Side-chain substitutions in a minibinder against a CdiI immunity protein

The target is a bacterial CdiI immunity protein domain-containing protein.

Target sequence: MGQKTASPELELCRRVDEVLYYAWDPIGVSWCPAARDEYQAYLPTVLALLQDDVGAPSVAAYLDEVATARMGLEARPEHSLRTAQLLLEWKREIYSRQ

Starting binder sequence: NDDEYGLSEAEKARAAEIIELALKEAVAALKKTGKKVTKEQFRYAAIREYVKILKKRNERDYSENFLYYLIYNIRLVLADPDPYLAEIN

Predicted starting complex, target first:
Amino acid sequence: MGQKTASPELELCRRVDEVLYYAWDPIGVSWCPAARDEYQAYLPTVLALLQDDVGAPSVAAYLDEVATARMGLEARPEHSLRTAQLLLEWKREIYSRQ
Amino acid sequence: NDDEYGLSEAEKARAAEIIELALKEAVAALKKTGKKVTKEQFRYAAIREYVKILKKRNERDYSENFLYYLIYNIRLVLADPDPYLAEIN
Repeated sequence: MGQKTASPELELCRRVDEVLYYAWDPIGVSWCPAARDEYQAYLPTVLALLQDDVGAPSVAAYLDEVATARMGLEARPEHSLRTAQLLLEWKREIYSRQ
Repeated sequence: NDDEYGLSEAEKARAAEIIELALKEAVAALKKTGKKVTKEQFRYAAIREYVKILKKRNERDYSENFLYYLIYNIRLVLADPDPYLAEIN
């Protein structure tokens, strides 16, 4: 009873969604729950990168590409790298339980 | 009569003011860069500006329903951004 109810893939998806909204948050909507879905379009690619084990620099490069090319913001490579490292820490944590 | 968000007419007028200001500020900021922008880039700039306005005006005064009304309505305006893009580009 109380068995694991989610695959590691689903759990990682939830954590990526949270990291993008609360930690990455390039346009500053993290305090506004009404905008909770603002970054959902980027989840599939981040998940694919994490599953391919491409490393933090590649994840950070994608986040910077989104922020610059899609959002029109200045690049923030340090923020993107910290975000990528957090995402990889979550993947490592989740998959260590398998 | 209340809409689906339960806002007074004064609250709706305040939301409209915030939306109008956010769009105006996004146009001004993007024009200053001298670069052409896409519809998507303008959308993000406008949302970023409305966030700045809310933070400056003490976001604790806004109910959850007000915030949902605001994001819903600014997104409706942003679905047809061509007049703003024409001013920038």

All structures here are computed, and every effect on binding is an estimate that no experiment has tested.

1. Is the Q41→L variant predicted to bind more strongly than the starting design? Result: No, more weakly. In the binder's helix 2, Q41 hydrogen-bonds to the backbone of target A69 and lies against target M71 and G72. With leucine, the binder cannot be placed reliably. A branched, nonpolar side chain may fit this stretch of backbone poorly.

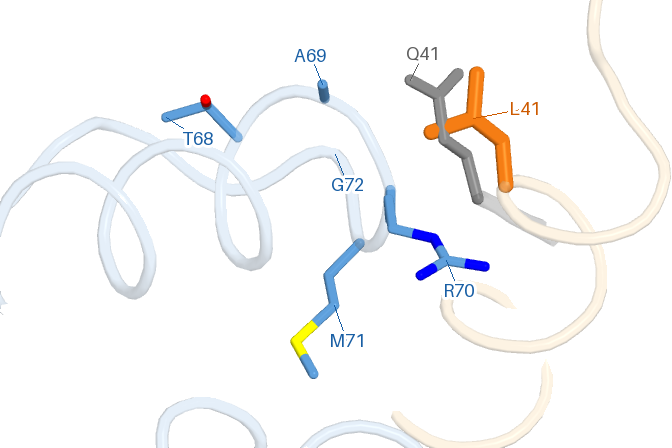
Q41→L, with the old side chain gray, the new one orange, and target T68, A69, R70, M71 and G72 blue. The close-ups each come from a single predicted structure, whose polar contacts are dashed; some don't hold up in repeat predictions, and the text doesn't count them.

2. What about E59→W in a binder loop: is it worth making? Result: Not for binding; no change is expected. E59 has no consistent partner, whereas tryptophan reaches target W31. Elsewhere, binder Q41 gains a backbone-to-backbone hydrogen bond with target R70, while binder E40 loses its salt bridge to that arginine. The gains and the loss may cancel.

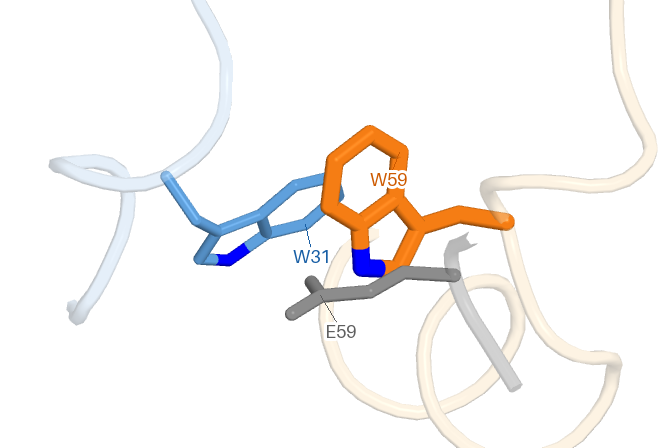
E59→W, shown with target W31.

3. Should we expect L54→N to boost binding? Result: No, expect no change. Leucine and asparagine both rest against target W31 from helix 2, and binder V51 adds a contact with target V29. The position apparently tolerates a polar side chain of similar size.

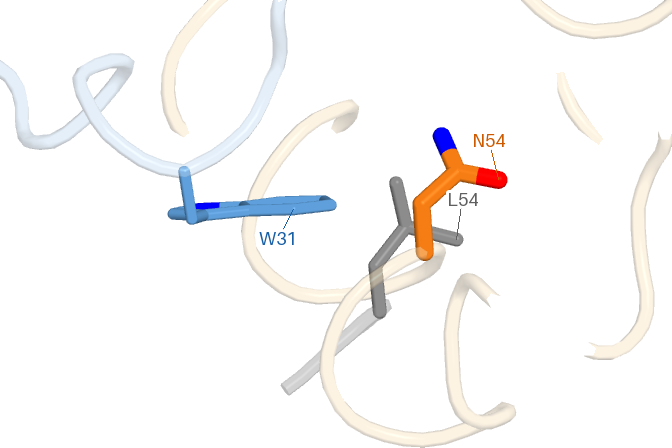
L54→N beside target W31.

4. Is the Y68→K variant a stronger binder than the best design so far? Result: No, it is predicted to be about equivalent. Y68, in helix 3, leans on target A34, which lysine only grazes. That ring contact seems dispensable in the starting design.

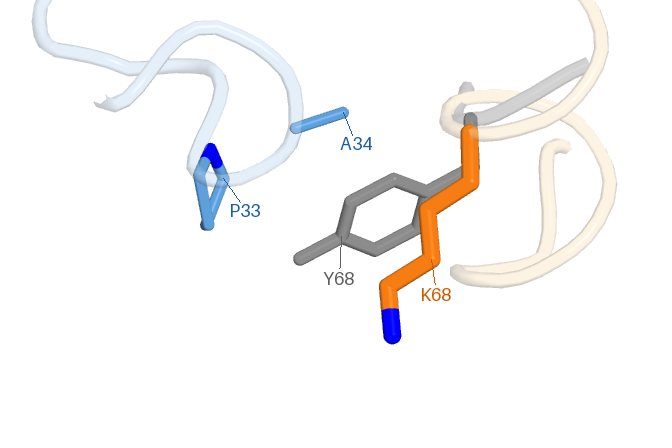
Y68→K with target P33 and A34.

5. Suppose we make Y50→R in helix 2. Is it worth it? Result: Probably not; binding is predicted to fall. Y50 only brushes target C32 and A35, yet arginine leaves the binding arrangement uncertain. Such light contacts do not explain the decline.

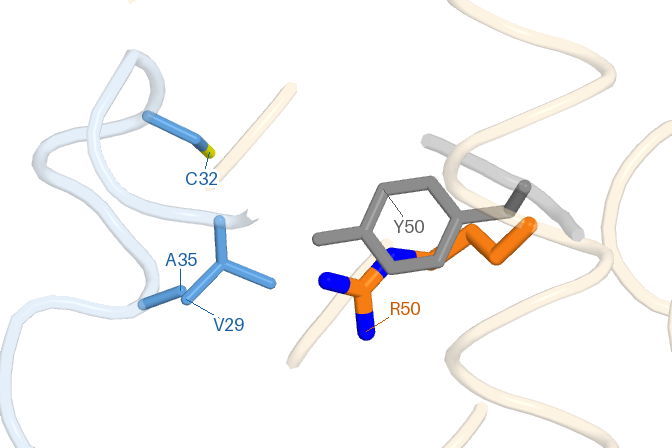
Y50→R with target V29, C32 and A35.

6. Should we expect tighter binding from E40→K? Result: No, expect a steep decline. E40, in helix 2, lies against target R70 and forms a salt bridge with it; the lysine variant gives no dependable complex. Variant 2 loses that bridge at no net cost, so the likelier problem is placing a positive charge beside the arginine.

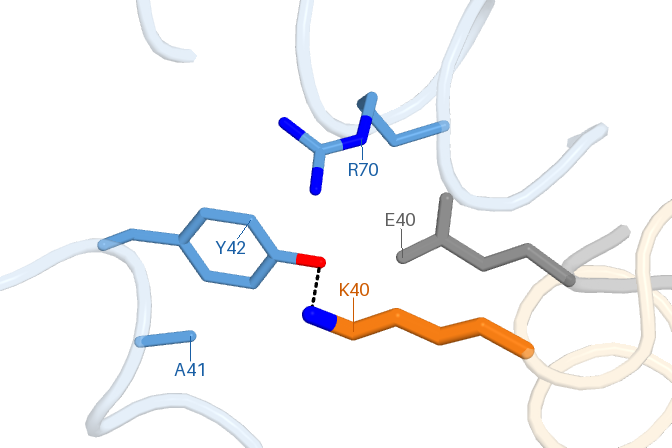
E40→K with target A41, Y42 and R70.

7. Does I47→H make a stronger binder than the best design so far? Result: No, a much weaker one is predicted. I47 makes a hydrophobic contact from helix 2 to target I27, and with histidine the binder finds no clear placement. A polar ring is probably a poor replacement where two aliphatic side chains meet.

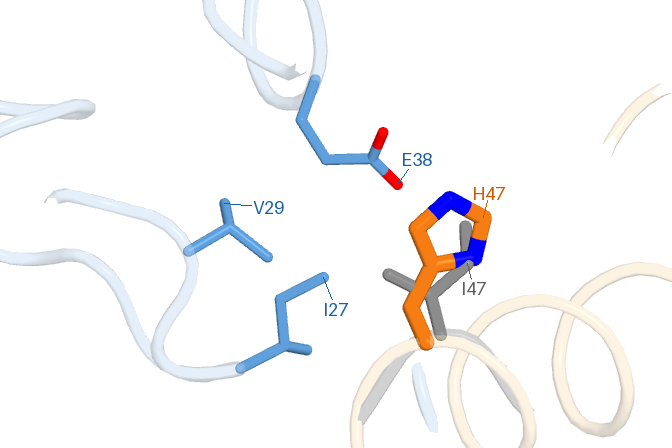
I47→H with target I27, V29 and E38.

8. Would Q41→R be worth making? Result: Probably not; predicted binding drops. Glutamine's hydrogen bond to target A69 and its contacts with target M71 and G72 give way to a complex too uncertain to read. Arginine can donate hydrogen bonds, but its length, or its charge near target R70, may count against it.

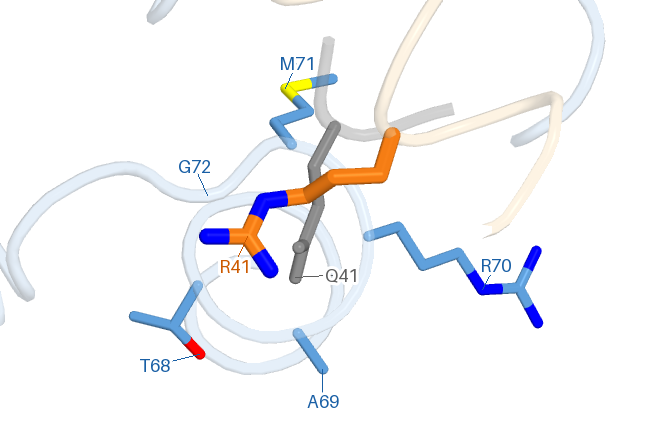
Q41→R alongside target residues T68 through G72.

9. Should we expect Y44→M to improve binding? Result: No, expect a large loss. From helix 2, Y44 sits against target I27 and M71 and hydrogen-bonds to target Y42. The methionine variant has no trustworthy bound structure. Hydrophobicity alone seems insufficient here, without the ring and its hydroxyl.

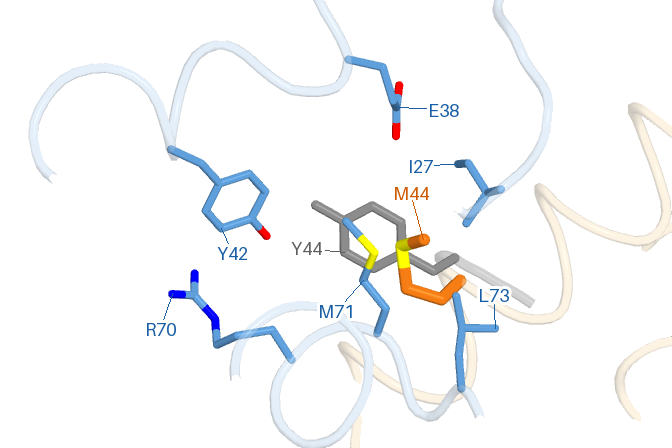
Y44→M laid onto the earlier design's pose, with target residues including I27, Y42 and M71.

10. Is the Q41→M variant a stronger binder than the best design so far? Result: No, the two are computed to be about equal. Methionine keeps the contacts with target M71 and G72, and a backbone-to-backbone hydrogen bond with target R70 replaces the bond to A69. Binder Y44 and R48 gain contacts with target E38 and I27, respectively, while binder E40 loses its salt bridge. Given leucine and arginine, the position seems to prefer an uncharged, flexible side chain of about glutamine's length.

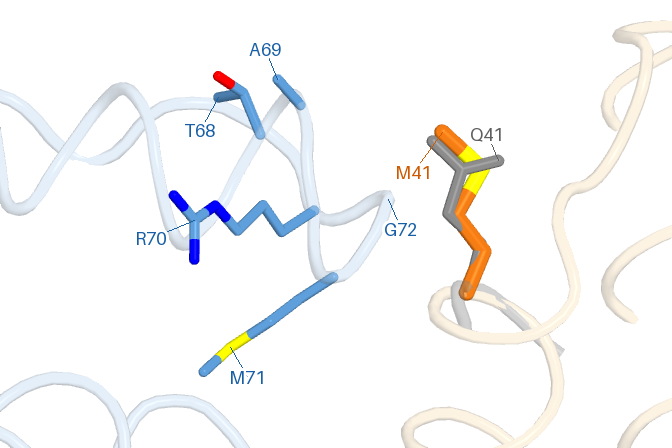
Q41→M alongside target residues T68 through G72.

11. Consider R48→F in helix 2. Is it worthwhile? Result: Probably not; binding is predicted to fall sharply. R48 lies against target L73, a contact that might seem to suit phenylalanine, yet no convincing complex emerges. Arginine's flexibility or charge may matter, though this contact alone cannot tell us.

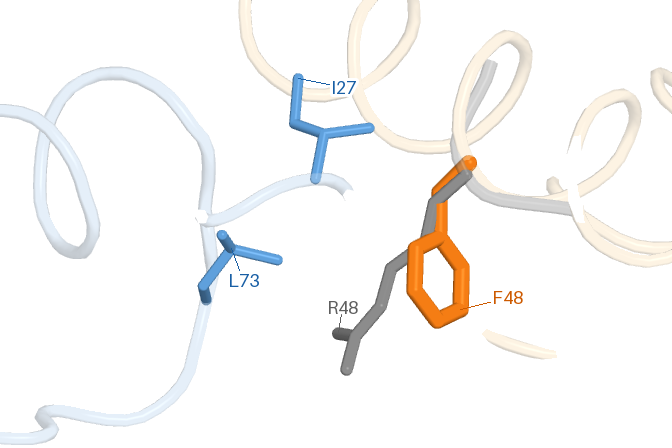
R48→F with target I27 and L73.

12. Should we expect a boost in binding from L54→M? Result: Yes, a boost is predicted. Like leucine, methionine touches target W31. Binder Y50 and L67 now meet that tryptophan too, while binder K55 lets go. The flexible thioether may allow its neighbors to settle better around the indole ring. M54 is carried forward in the best design so far.

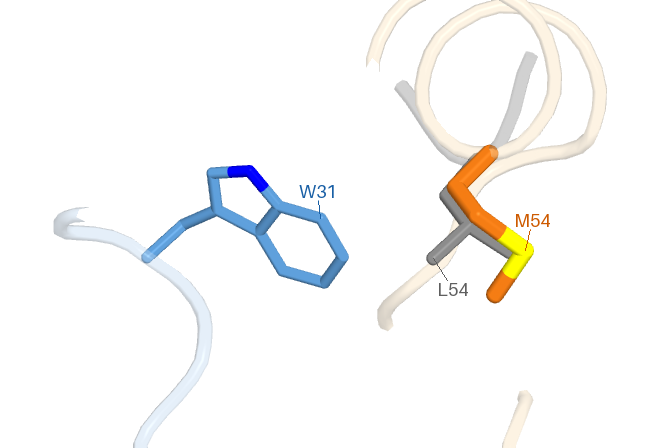
L54→M beside target W31.

13. With M54 in place, does R48→F give a stronger binder? Result: No, predicted binding is again far weaker. Arginine's contact with target L73 gives way, as before, to an unresolved binding arrangement. The change near target W31 does not appear to make phenylalanine any more acceptable.

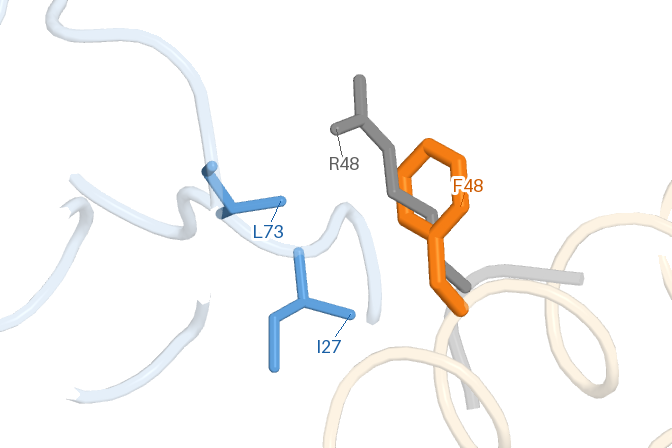
R48→F, drawn with target I27 and L73.

14. How about R75→Q in helix 3: is it worth it? Result: Probably not; a large drop in binding is predicted. R75 forms salt bridges with target D37 and E38, and with glutamine the binder has no reliable position on the target. A shorter, neutral amide cannot balance those acidic residues, which probably accounts for the loss.

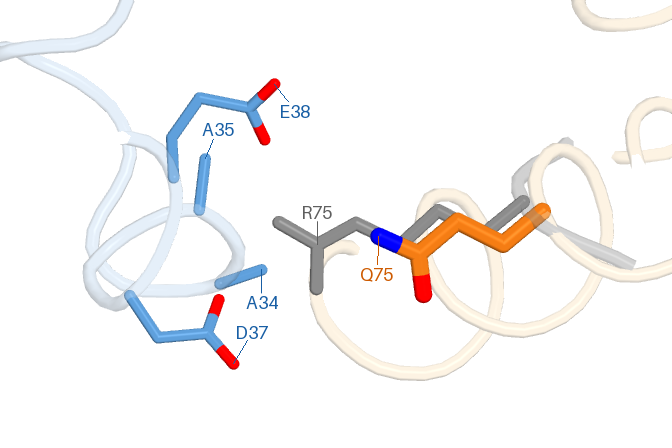
R75→Q with target A34, A35, D37 and E38.

15. Should we expect E59→Y to strengthen binding? Result: Yes, expect a gain. In the best design so far, E59 already reaches target W31 from its loop, and tyrosine keeps that partner. An aromatic ring plausibly suits the indole better than a carboxylate does. Yet tryptophan brings no gain in variant 2, so the benefit may depend on tyrosine's shape or on having M54. Y59 is kept along with M54.

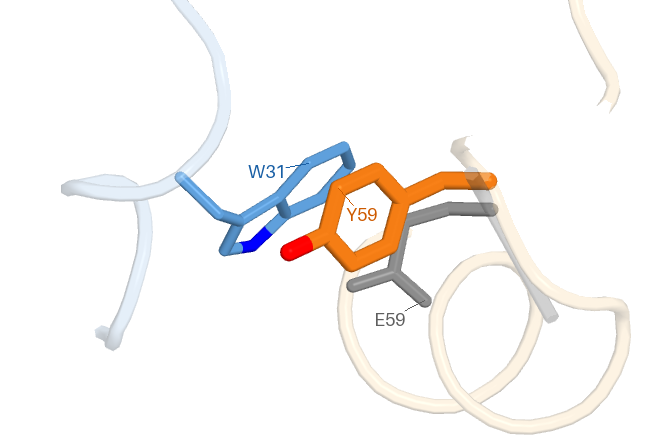
E59→Y, shown with target W31.

16. Is the Y44→N variant a stronger binder than the best design so far? Result: No, it is modeled as much weaker. No credible complex forms in the prediction. Asparagine can hydrogen-bond, but it is probably too short to reach target Y42 or cover target I27 and M71 as tyrosine does. Neither this polar replacement nor the hydrophobic methionine stands in for Y44.

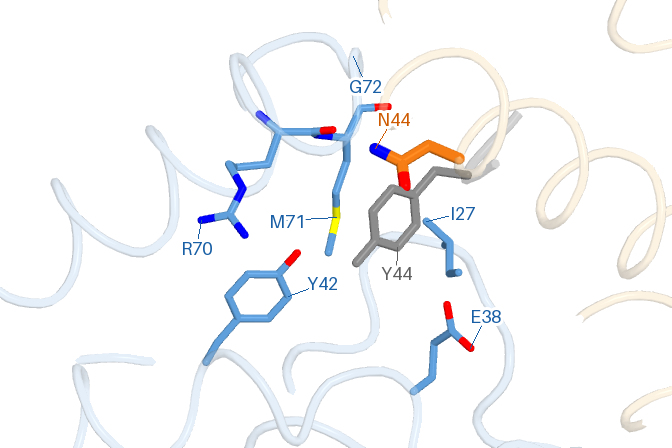
Y44→N laid onto the earlier design's pose, with target residues including I27, Y42 and M71.

17. Is Y68→M a substitution worth making? Result: Probably not; binding is expected to weaken. Methionine preserves tyrosine's contact with target A34, and binder I71 even gains one with target A35, so the contacts leave the decline unexplained. Lysine is tolerated here in variant 4, but that design lacks M54 and Y59.

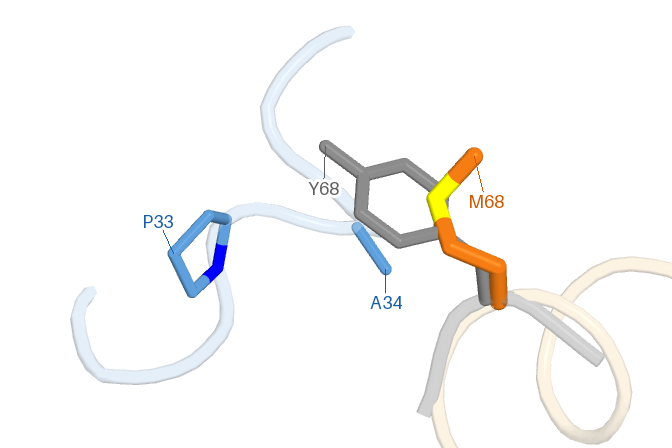
Y68→M with target P33 and A34.

18. Should we expect I71→M in the binder's helix 3 to boost binding? Result: Yes, stronger binding is predicted. Isoleucine touches target A34, whereas methionine spans A34 and A35, and binder Y68 gains a contact with target P33. The longer, unbranched side chain probably lies more fully across these small residues. This substitution is kept.

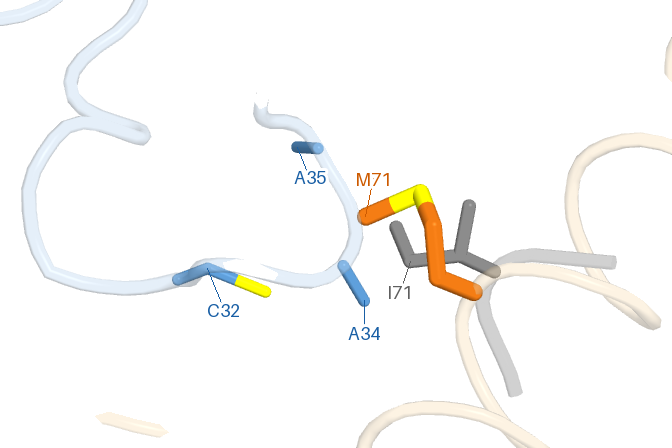
Binder I71→M with target C32, A34 and A35.

The best design overall carries L54→M/E59→Y/I71→M. It is predicted to bind far better than the starting design, and its interface is modeled with confidence.

Final binder sequence: NDDEYGLSEAEKARAAEIIELALKEAVAALKKTGKKVTKEQFRYAAIREYVKIMKKRNYRDYSENFLYYLMYNIRLVLADPDPYLAEIN

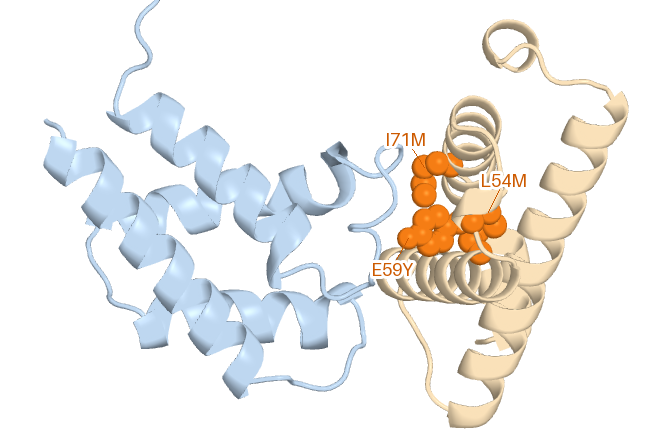
The whole final complex, with the target pale blue, the binder pale orange, and side chains that differ from the start as orange spheres.

So what does this target want from a binder? On the binder's helix 2, the predictions favor tyrosine at 44 to cover target I27 and M71 and hydrogen-bond to target Y42, an aliphatic I47 against target I27, and R48 along target L73. Binder position 41 accepts glutamine or methionine. They also favor complementary charge: binder R75 pairs with target D37 and E38, and binder R43, which no variant tests, also pairs with E38. Binder E40 stays beside target R70, though in the final design it hydrogen-bonds to target Y42 and lacks the salt bridge.

The predicted gains come along the target loop from W31 to A35. There the models favor flexible hydrophobic or aromatic side chains, with binder M54 and Y59 against target W31, binder M71 across target A34 and A35, and binder Y68 retained over target P33 and A34.

The predictions argue most strongly against a positive charge at binder position 40, histidine at 47, phenylalanine at 48, and giving up Y44 or the charge of R75. Leucine or arginine at 41, arginine at 50 and methionine at 68 carry smaller but clear predicted costs.